# Redesigning a minibinder against a hemerythrin-like domain-containing protein

Target, a hemerythrin-like domain-containing protein from Halieaceae: MKRLRRDHRNLNRLFDMLEEQVARYDMDSTIEPDLLLILDIIAYLNDYPRIYHHPLEEEAIALMVERDLGDKSVNDFIHDQHQTLEQATERLSTLFNMIVNDQPVPIEQTQEALDSYLAMSRKHLQTEEERLFPVMEKVLGDAEWQVVASRLPERLDPLFAESPDDAFVELRRRM

Starting binder: MTAAERRRARIREQILAILARNPDVDFSGGPYLVAVPDPDDPGRMPVIIVTRLADLDADVERRFR

The two are predicted to dock like this:
Amino acid sequence: MKRLRRDHRNLNRLFDMLEEQVARYDMDSTIEPDLLLILDIIAYLNDYPRIYHHPLEEEAIALMVERDLGDKSVNDFIHDQHQTLEQATERLSTLFNMIVNDQPVPIEQTQEALDSYLAMSRKHLQTEEERLFPVMEKVLGDAEWQVVASRLPERLDPLFAESPDDAFVELRRRM
Amino acid sequence: MTAAERRRARIREQILAILARNPDVDFSGGPYLVAVPDPDDPGRMPVIIVTRLADLDADVERRFR
């Protein structure tokens, strides 16, 4: 449970940074938004949640279902939400990478895409924290979390670990 | 020309080339985000808001003083 809640705090911080950076694409010349920073944030959001955070939650729910402590419909719902979010992250990545690849993008389109993505992502995390995590804390103990961990490849957070992956060194410096 | 003026001139040239490759850009739908490599710092990709071709020099100067 500690890792899931820490991941949510880290994700919410990145959502705030991303929103702040894109909001600076206005006519105010005193603060320069950084497209490479935006792309680094999106690259993280398109990697660690998909590779580890979402699978960790889903394995925990699956174990609950195996032991008659959870409902398969909850498992299906969370999985569907994760697939939807992963697809939305990919679409956001495509949009901002168009700008880097010589394709001008209307400023309003980037703001709308980001606002939609952030609203969906924040609601998803909030739903998990309010409805899912309390149940997991109540029914899964240390032994169960060891079983869950044994079913997943070990993965350090490429940004928030003690030594970030090379791809995220610059982003880490900005945090 | 100063170094700053040369940098702005290179950036302006890059933006014009990007717009030429994208002839469907239509500023009636609002301003566009254009990302340009910084010729003096390859680790940066500055973004400029382009409102109209007629205002490009002012847009570049405002962003890259």

All structures and outcomes described here were predicted by computation, and none was measured.

## Round 1: N22M, L33F and I49N

In the starting binder, the first parent, loop residue Asn22 hydrogen-bonded to the backbone of target Asp102 and touched Pro104. Strand residue Leu33 lay against target Tyr25, Ile99, Ile107 and Thr110 and paired backbones with Val105, while Ile49 contacted target Asp26, Met27 and Ile107.

Benchmarked against the parent, the variant ranked far lower for predicted binding. No reliable complex emerged. Losing a hydrogen bond, crowding a hydrophobic site or making that site more polar could each have contributed.

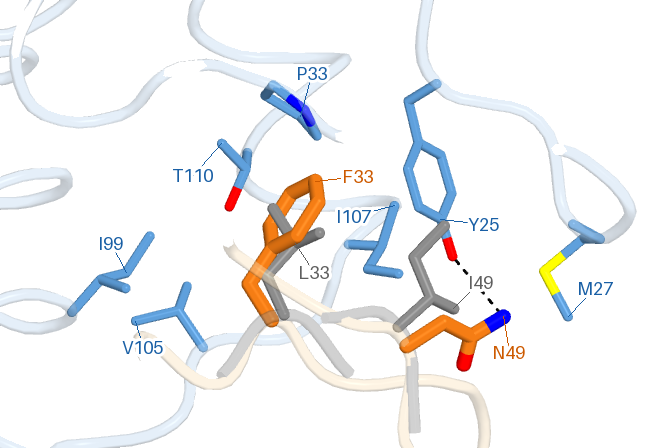
L33F and I49N near target Tyr25, Met27, Ile99 and Ile107, with old side chains gray, new ones orange and target residues blue. Only one of the repeated predictions is pictured each time, with dashes for its possible hydrogen bonds; the text counts only contacts that most of the models share.

## Round 2: P31R, P46V and V47S

The binder's loop residue Pro31 rested on target Ile107 and shared a backbone hydrogen bond with it. On the second strand, Pro46 grazed target Glu32, and Val47 touched target Tyr25 and Leu35.

The computed outcome was positive for binding, and this variant became the parent. Arg31 kept the Ile107 contacts and added a salt bridge to target Glu108, Ser47 hydrogen-bonded to Tyr25, and Val46 remained peripheral. The new polar pairings plausibly helped, although no swap was tested alone.

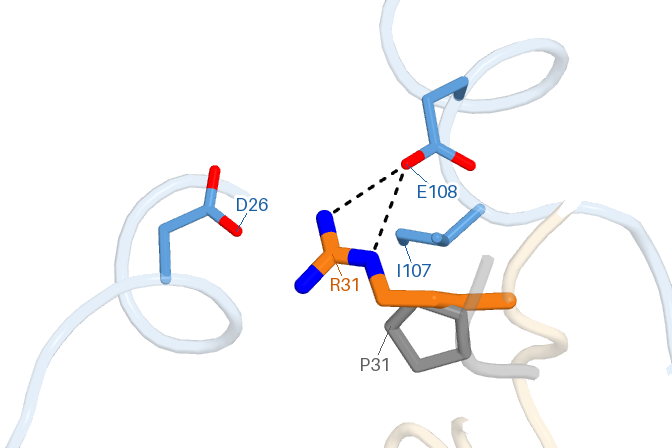
P31R beside target Asp26, Ile107 and Glu108.

## Round 3: A4L and F64L

Ala4, in the binder's first helix, had no lasting target contact, and Phe64, near the C-terminus, only brushed target Glu32.

Predicted engagement of the target persisted essentially unchanged, so the parent stayed. Neither leucine made a new contact, suggesting that both lay too far out to matter.

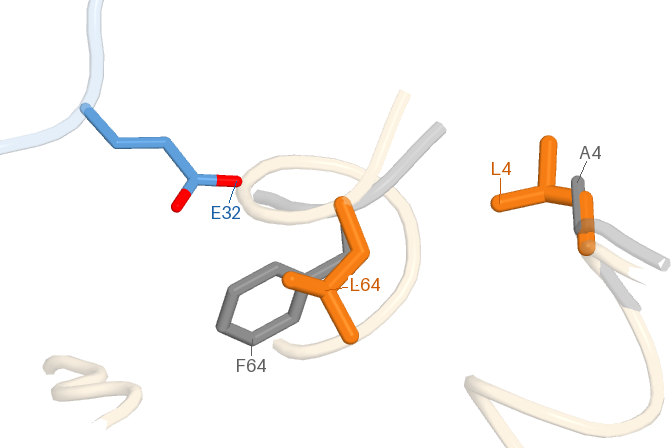
F64L and A4L, with target Glu32.

## Round 4: R7H and F64Y

Arg7, in the binder's first helix, formed a salt bridge with target Glu32, which binder Phe64 skimmed.

Predicted affinity stayed about the same, and the swaps were dropped. His7 lost the bridge, while Tyr64 lay against Glu32 and hydrogen-bonded to it. Either one contact compensated for the other, or neither contributed much.

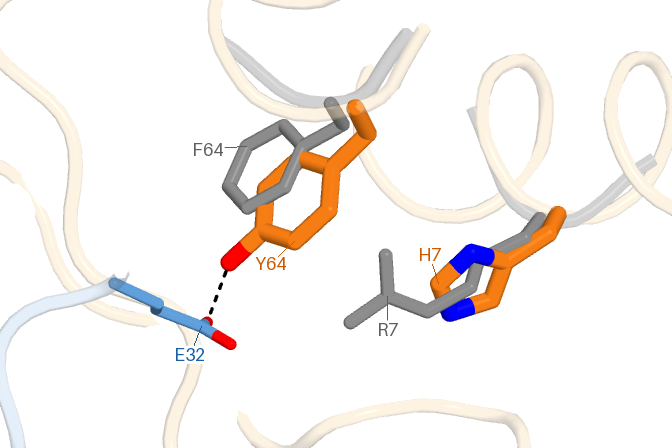
F64Y and R7H around target Glu32.

## Round 5: R31L and Y32F

Binder Arg31 engaged target Ile107 and Glu108. Next to it, Tyr32 on the first strand covered target Pro104, Val105 and Pro106.

Set against the parent, the variant showed inferior modelled binding and was discarded. Phe32 covered the same residues, and Leu31 held Ile107 but could not form the salt bridge. Binder Ile49 also shifted from Ile107 toward target Asp26 and Met27. That shift, the lost charge or the missing tyrosine hydroxyl might have been responsible.

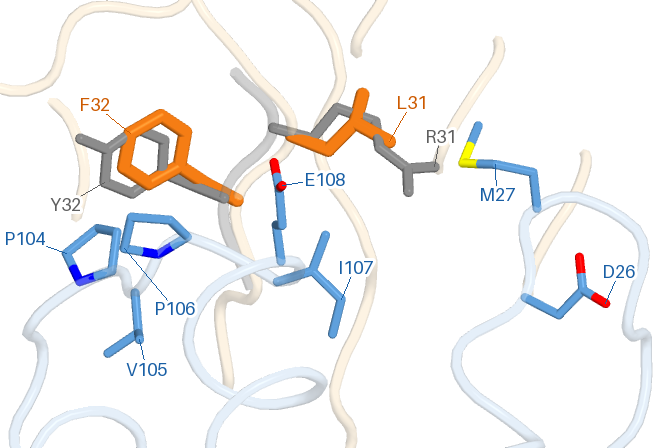
R31L and Y32F beside the target's stretch from Pro104 to Glu108.

## Round 6: A35G and P37K

On the binder's first strand, Ala35 touched target Ile99, whereas Pro37 had no steady partner.

Carrying these swaps, the binder was expected to bind like the parent, which was retained. Gly35 only grazed the target and Lys37 found no partner, so the alanine's methyl group appeared dispensable.

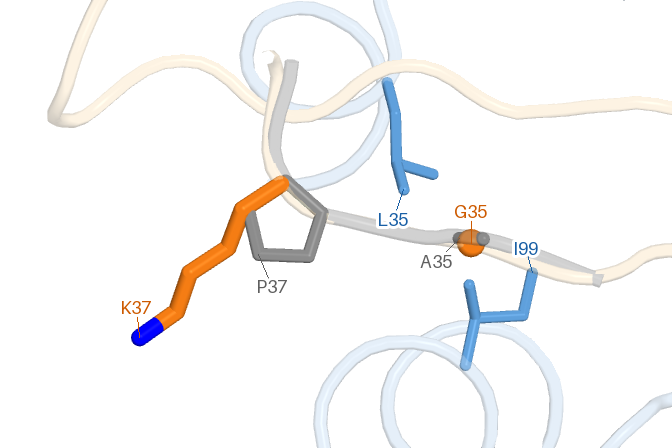
A35G and P37K, with target Leu35 and Ile99.

## Round 7: L19W and N22Q

Leu19, in the binder's first helix, lightly touched target Pro104. Binder Asn22 contacted the same proline and hydrogen-bonded to the backbone of target Asp102.

The variant ranked about equally with the parent for predicted binding and was not kept. Gln22 preserved both interactions, as a longer amide reasonably could. Binder Trp19 and Phe27 settled on Pro104 while Val25 left it, apparently exchanging one hydrophobic cover for another.

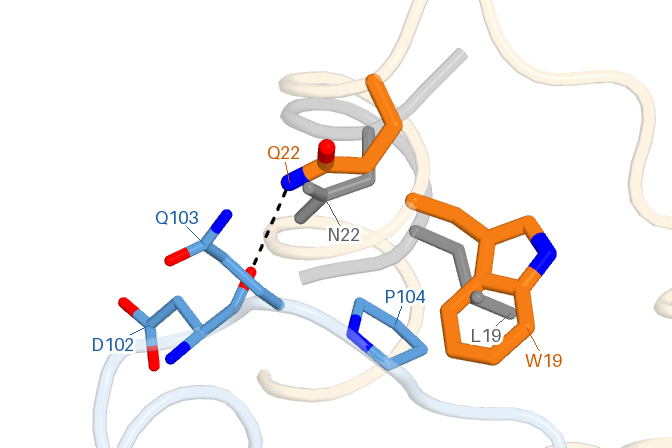
N22Q and L19W beside target Asp102, Gln103 and Pro104.

## Round 8: R21E and A35N

Arg21, in the binder's first helix, formed a salt bridge with target Asp102, and binder Ala35 sat against target Ile99.

The computed outcome was strongly negative for binding, leaving the parent in place. Glu21 lost the bridge, Asn35 pressed on target Leu35 and Ile99, and binder Ser47 lost target Tyr25. Repulsion between carboxylates and an amide wedged among hydrophobic side chains were both plausible causes.

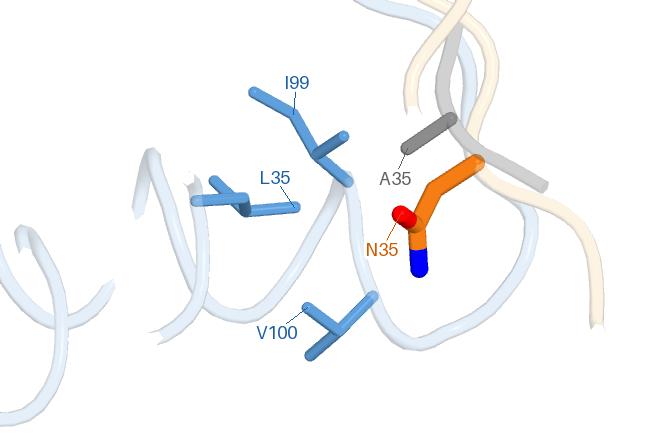
A35N among target Leu35, Ile99 and Val100.

## Round 9: N22H, R31P and I48L

Binder Asn22 bonded to the backbone of target Asp102, and Arg31 engaged target Ile107 and Glu108. Ile48, on the second strand, had no regular target contact.

Modelled engagement held roughly steady, and the parent remained. His22 kept the hydrogen bond and lay along target Asp102, Gln103 and Pro104, while Leu48 made no contact. Pro31 retained Ile107 but gave up Glu108. That salt bridge therefore seemed nonessential, though the histidine may have offset its loss.

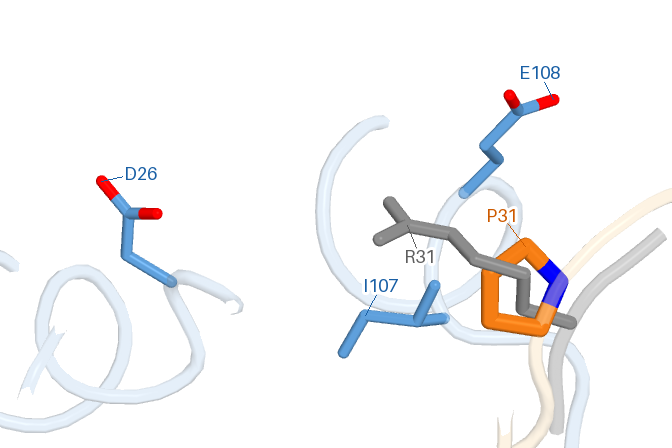
R31P near target Asp26, Ile107 and Glu108.

## Round 10: R44L and R63H

The binder's loop residue Arg44 formed a salt bridge with target Asp34, and Arg63, in the second helix, leaned on target Glu32.

Predicted affinity went down, and the variant was set aside. Leu44 merely grazed target Leu36, and His63 lost contact. Removing two positive charges beside an acidic loop probably weakened electrostatic attraction.

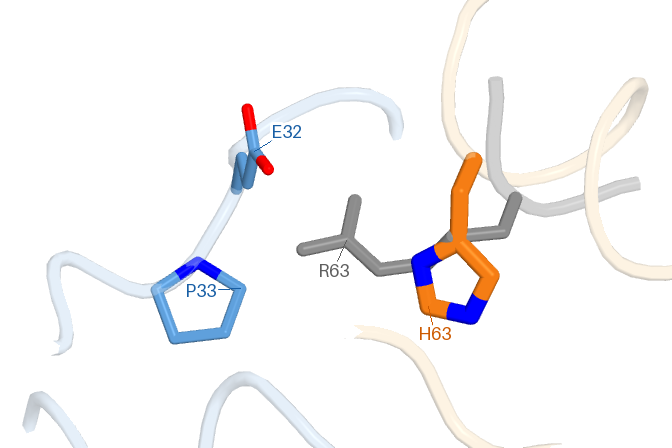
R63H near target Glu32 and Pro33.

## Round 11: G29K, G30H and F64L

The binder's loop residues Gly29 and Gly30 had no steady target contacts, and Phe64 brushed target Glu32.

Compared with the parent, the variant showed superior predicted binding and replaced it. His30 rested on target Pro106, Lys29 had no partner, and Leu64 stayed marginal. Binder Arg63 moved from Glu32 to the backbone of target Tyr25. Because F64L had been neutral alongside A4L, the glycine replacements were the likelier source, perhaps through ring packing, added charge or a stiffer loop.

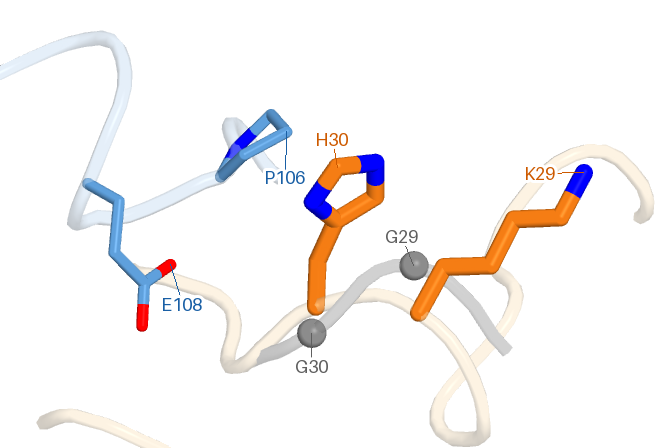
G30H and G29K near target Pro106 and Glu108.

## Round 12: R7P, V25F and R62H

In this parent, binder Arg7 skimmed target Glu32, loop residue Val25 lay on target Pro104, and second-helix Arg62 grazed target Asp28 and Ser29.

With these swaps, the binder was expected to bind far worse than the parent, which stayed. Pro7 and Phe25 made no lasting contacts, although His62 hydrogen-bonded to the backbone of target Met27. Binder Arg31 lost a salt bridge to target Asp26, and Arg63 its bond to Tyr25. A proline distorting the helix or a phenylalanine too bulky for its loop could have been responsible.

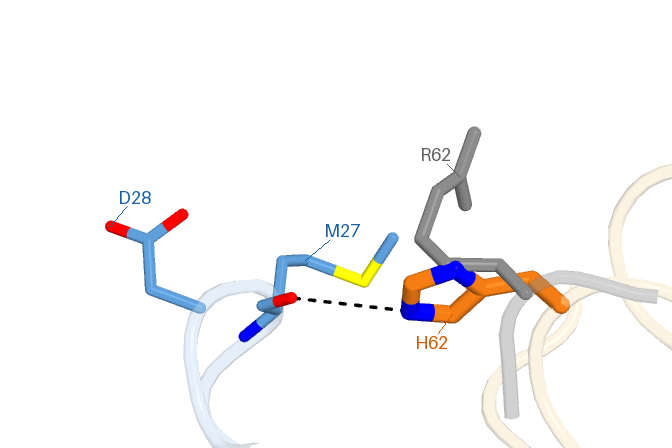
R62H beside target Met27 and Asp28.

## Round 13: I18P, N22D and L64I

Ile18, in the binder's first helix, lay against target Asp102 and Pro104, the pair also contacted by Asn22. Binder Leu64 hardly reached target Glu32.

The variant ranked far below the parent for predicted binding and was dropped. It had no dependable docked arrangement. Proline probably disrupted the helix, and aspartate, lacking a side-chain hydrogen-bond donor, would have placed a negative charge beside Asp102.

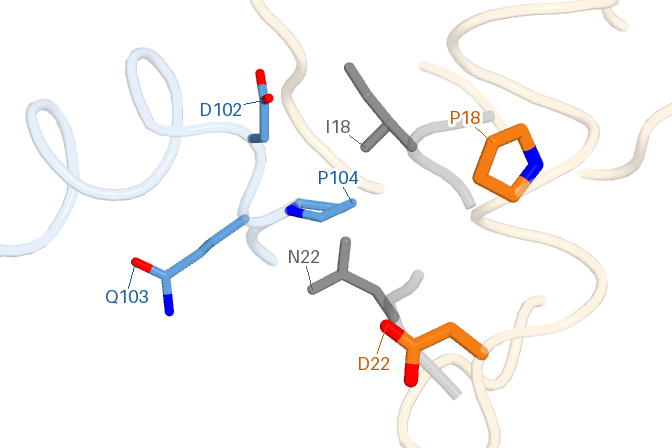
N22D and I18P near target Asp102, Gln103 and Pro104, with the variant superimposed on the parent's pose.

## Round 14: D41R and R52G

Asp41 and Arg52 occupied binder loops, and neither had a steady target contact.

The computed outcome was positive for binding, making this variant the parent. Neither new residue engaged the target, but binder Arg44 regained its salt bridge to target Asp34. Direct contacts at the swapped sites did not explain the gain, which may have come from altered loop shape or local charge.

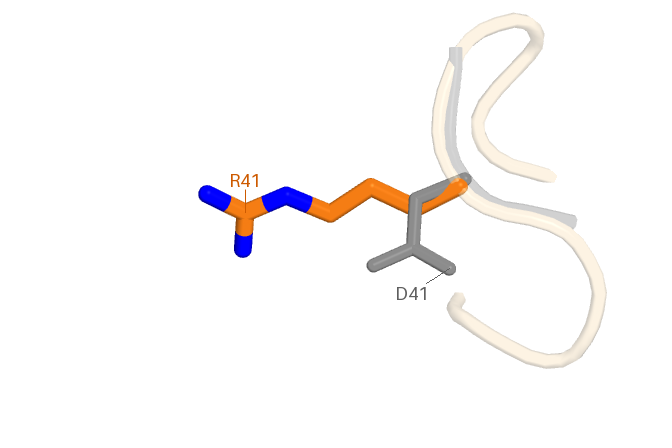
D41R, with no target residue close enough to be drawn.

## Round 15: H30L, L33I and I49W

Binder His30 rested on target Pro106. On the strands, Leu33 contacted target Tyr25, Ile99, Val105 and Ile107, and Ile49 touched target Tyr25, Asp26 and Ile107.

Predicted engagement waned sharply, so the parent was kept. Leu30 and Ile33 preserved the old contacts, but Trp49 traded Tyr25 and Asp26 for target Met27. Binder Val25 lost target Pro104, and Arg31 lost Asp26. The large indole may have displaced the binder, although the other swaps could also have contributed.

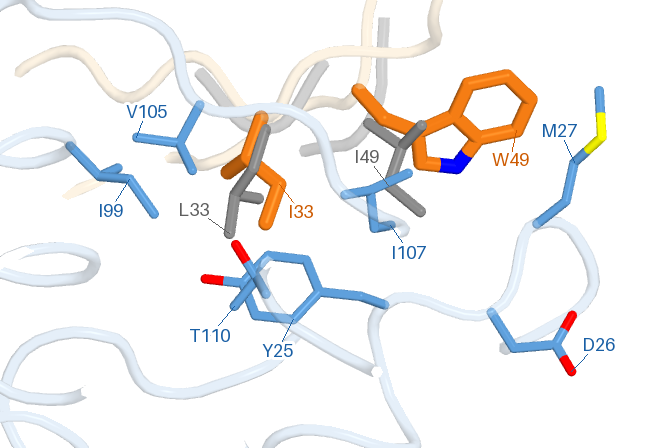
L33I and I49W among target Tyr25, Asp26, Met27, Ile99 and Ile107.

## Round 16: I11V and R63Q

Ile11, in the binder's first helix, had no steady partner on the target. Binder Arg63 hydrogen-bonded to the backbone of target Arg24, Met27 and Ser29.

Predicted affinity stayed about level, and the swaps were not adopted. Val11 made no contact, and Gln63 simply rested on Met27. The arginine's bonds thus seemed replaceable, hinting that Arg44 had mattered more in round 10.

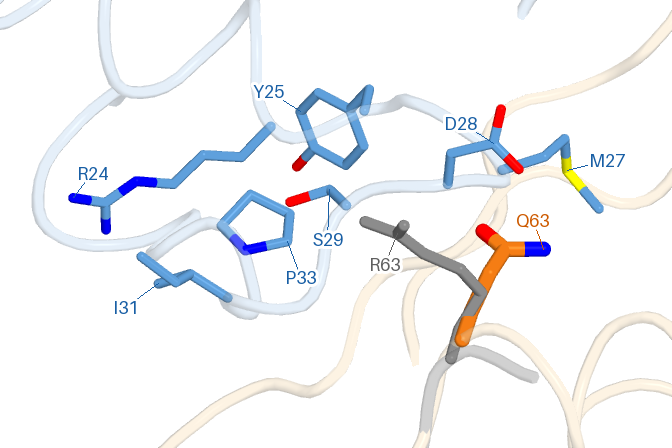
R63Q near target Arg24, Met27 and Ser29.

## Round 17: A35G and I49V

Binder Ala35 touched target Ile99, and Ile49 contacted target Tyr25, Asp26 and Ile107.

The variant's modelled binding was practically indistinguishable from that of the parent, which remained. Gly35 again made only glancing contacts. Val49 lost Asp26 but kept Tyr25 and Ile107, suggesting that a smaller branched side chain sufficed.

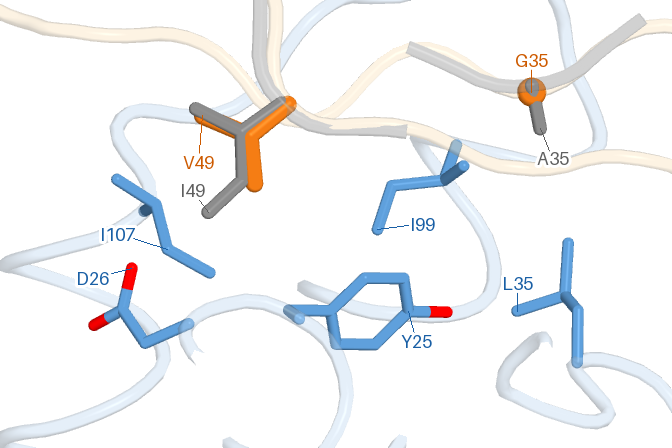
I49V and A35G near target Tyr25, Leu35, Ile99 and Ile107.

## The final design and what the target favored

The best design arose in round 14 and carried G29K, G30H, P31R, D41R, P46V, V47S, R52G and F64L. Its predicted binding ranked far above that of the starting binder, with a confidently modelled interface.

Final binder: MTAAERRRARIREQILAILARNPDVDFSKHRYLVAVPDPDRPGRMVSIIVTGLADLDADVERRLR

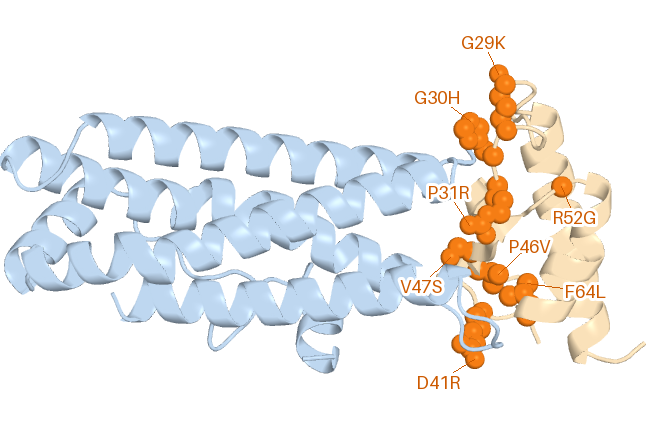
The final complex, with the target pale blue, the binder pale orange and side chains that differ from the start as orange spheres.

The predictions favored a binder that followed the target from Asp102 to Ile107. Binder Ile18, Val25, Tyr32 and Val34 covered Pro104, His30 met Pro106, and residues 31 and 33 made backbone hydrogen bonds to Ile107 and Val105. Around target Tyr25, Ile99 and Ile107, the predictions favored modest side chains: leucine at binder position 33, isoleucine or valine at 49, alanine or glycine at 35, and serine at 47.

At the acidic edges, the favored designs placed Arg21 opposite target Asp102 and Arg44 opposite Asp34, with a hydrogen-bond donor (asparagine, glutamine or histidine) at binder position 22. Arg31 and Arg63 made further polar contacts but appeared replaceable.

Since swaps always came in groups, the cautions were inferences. The predictions disfavored variants with acids near target Asp102, prolines in the binder's first helix, bulky aromatics at binder positions 25, 33 or 49, and asparagine at 35 or 49.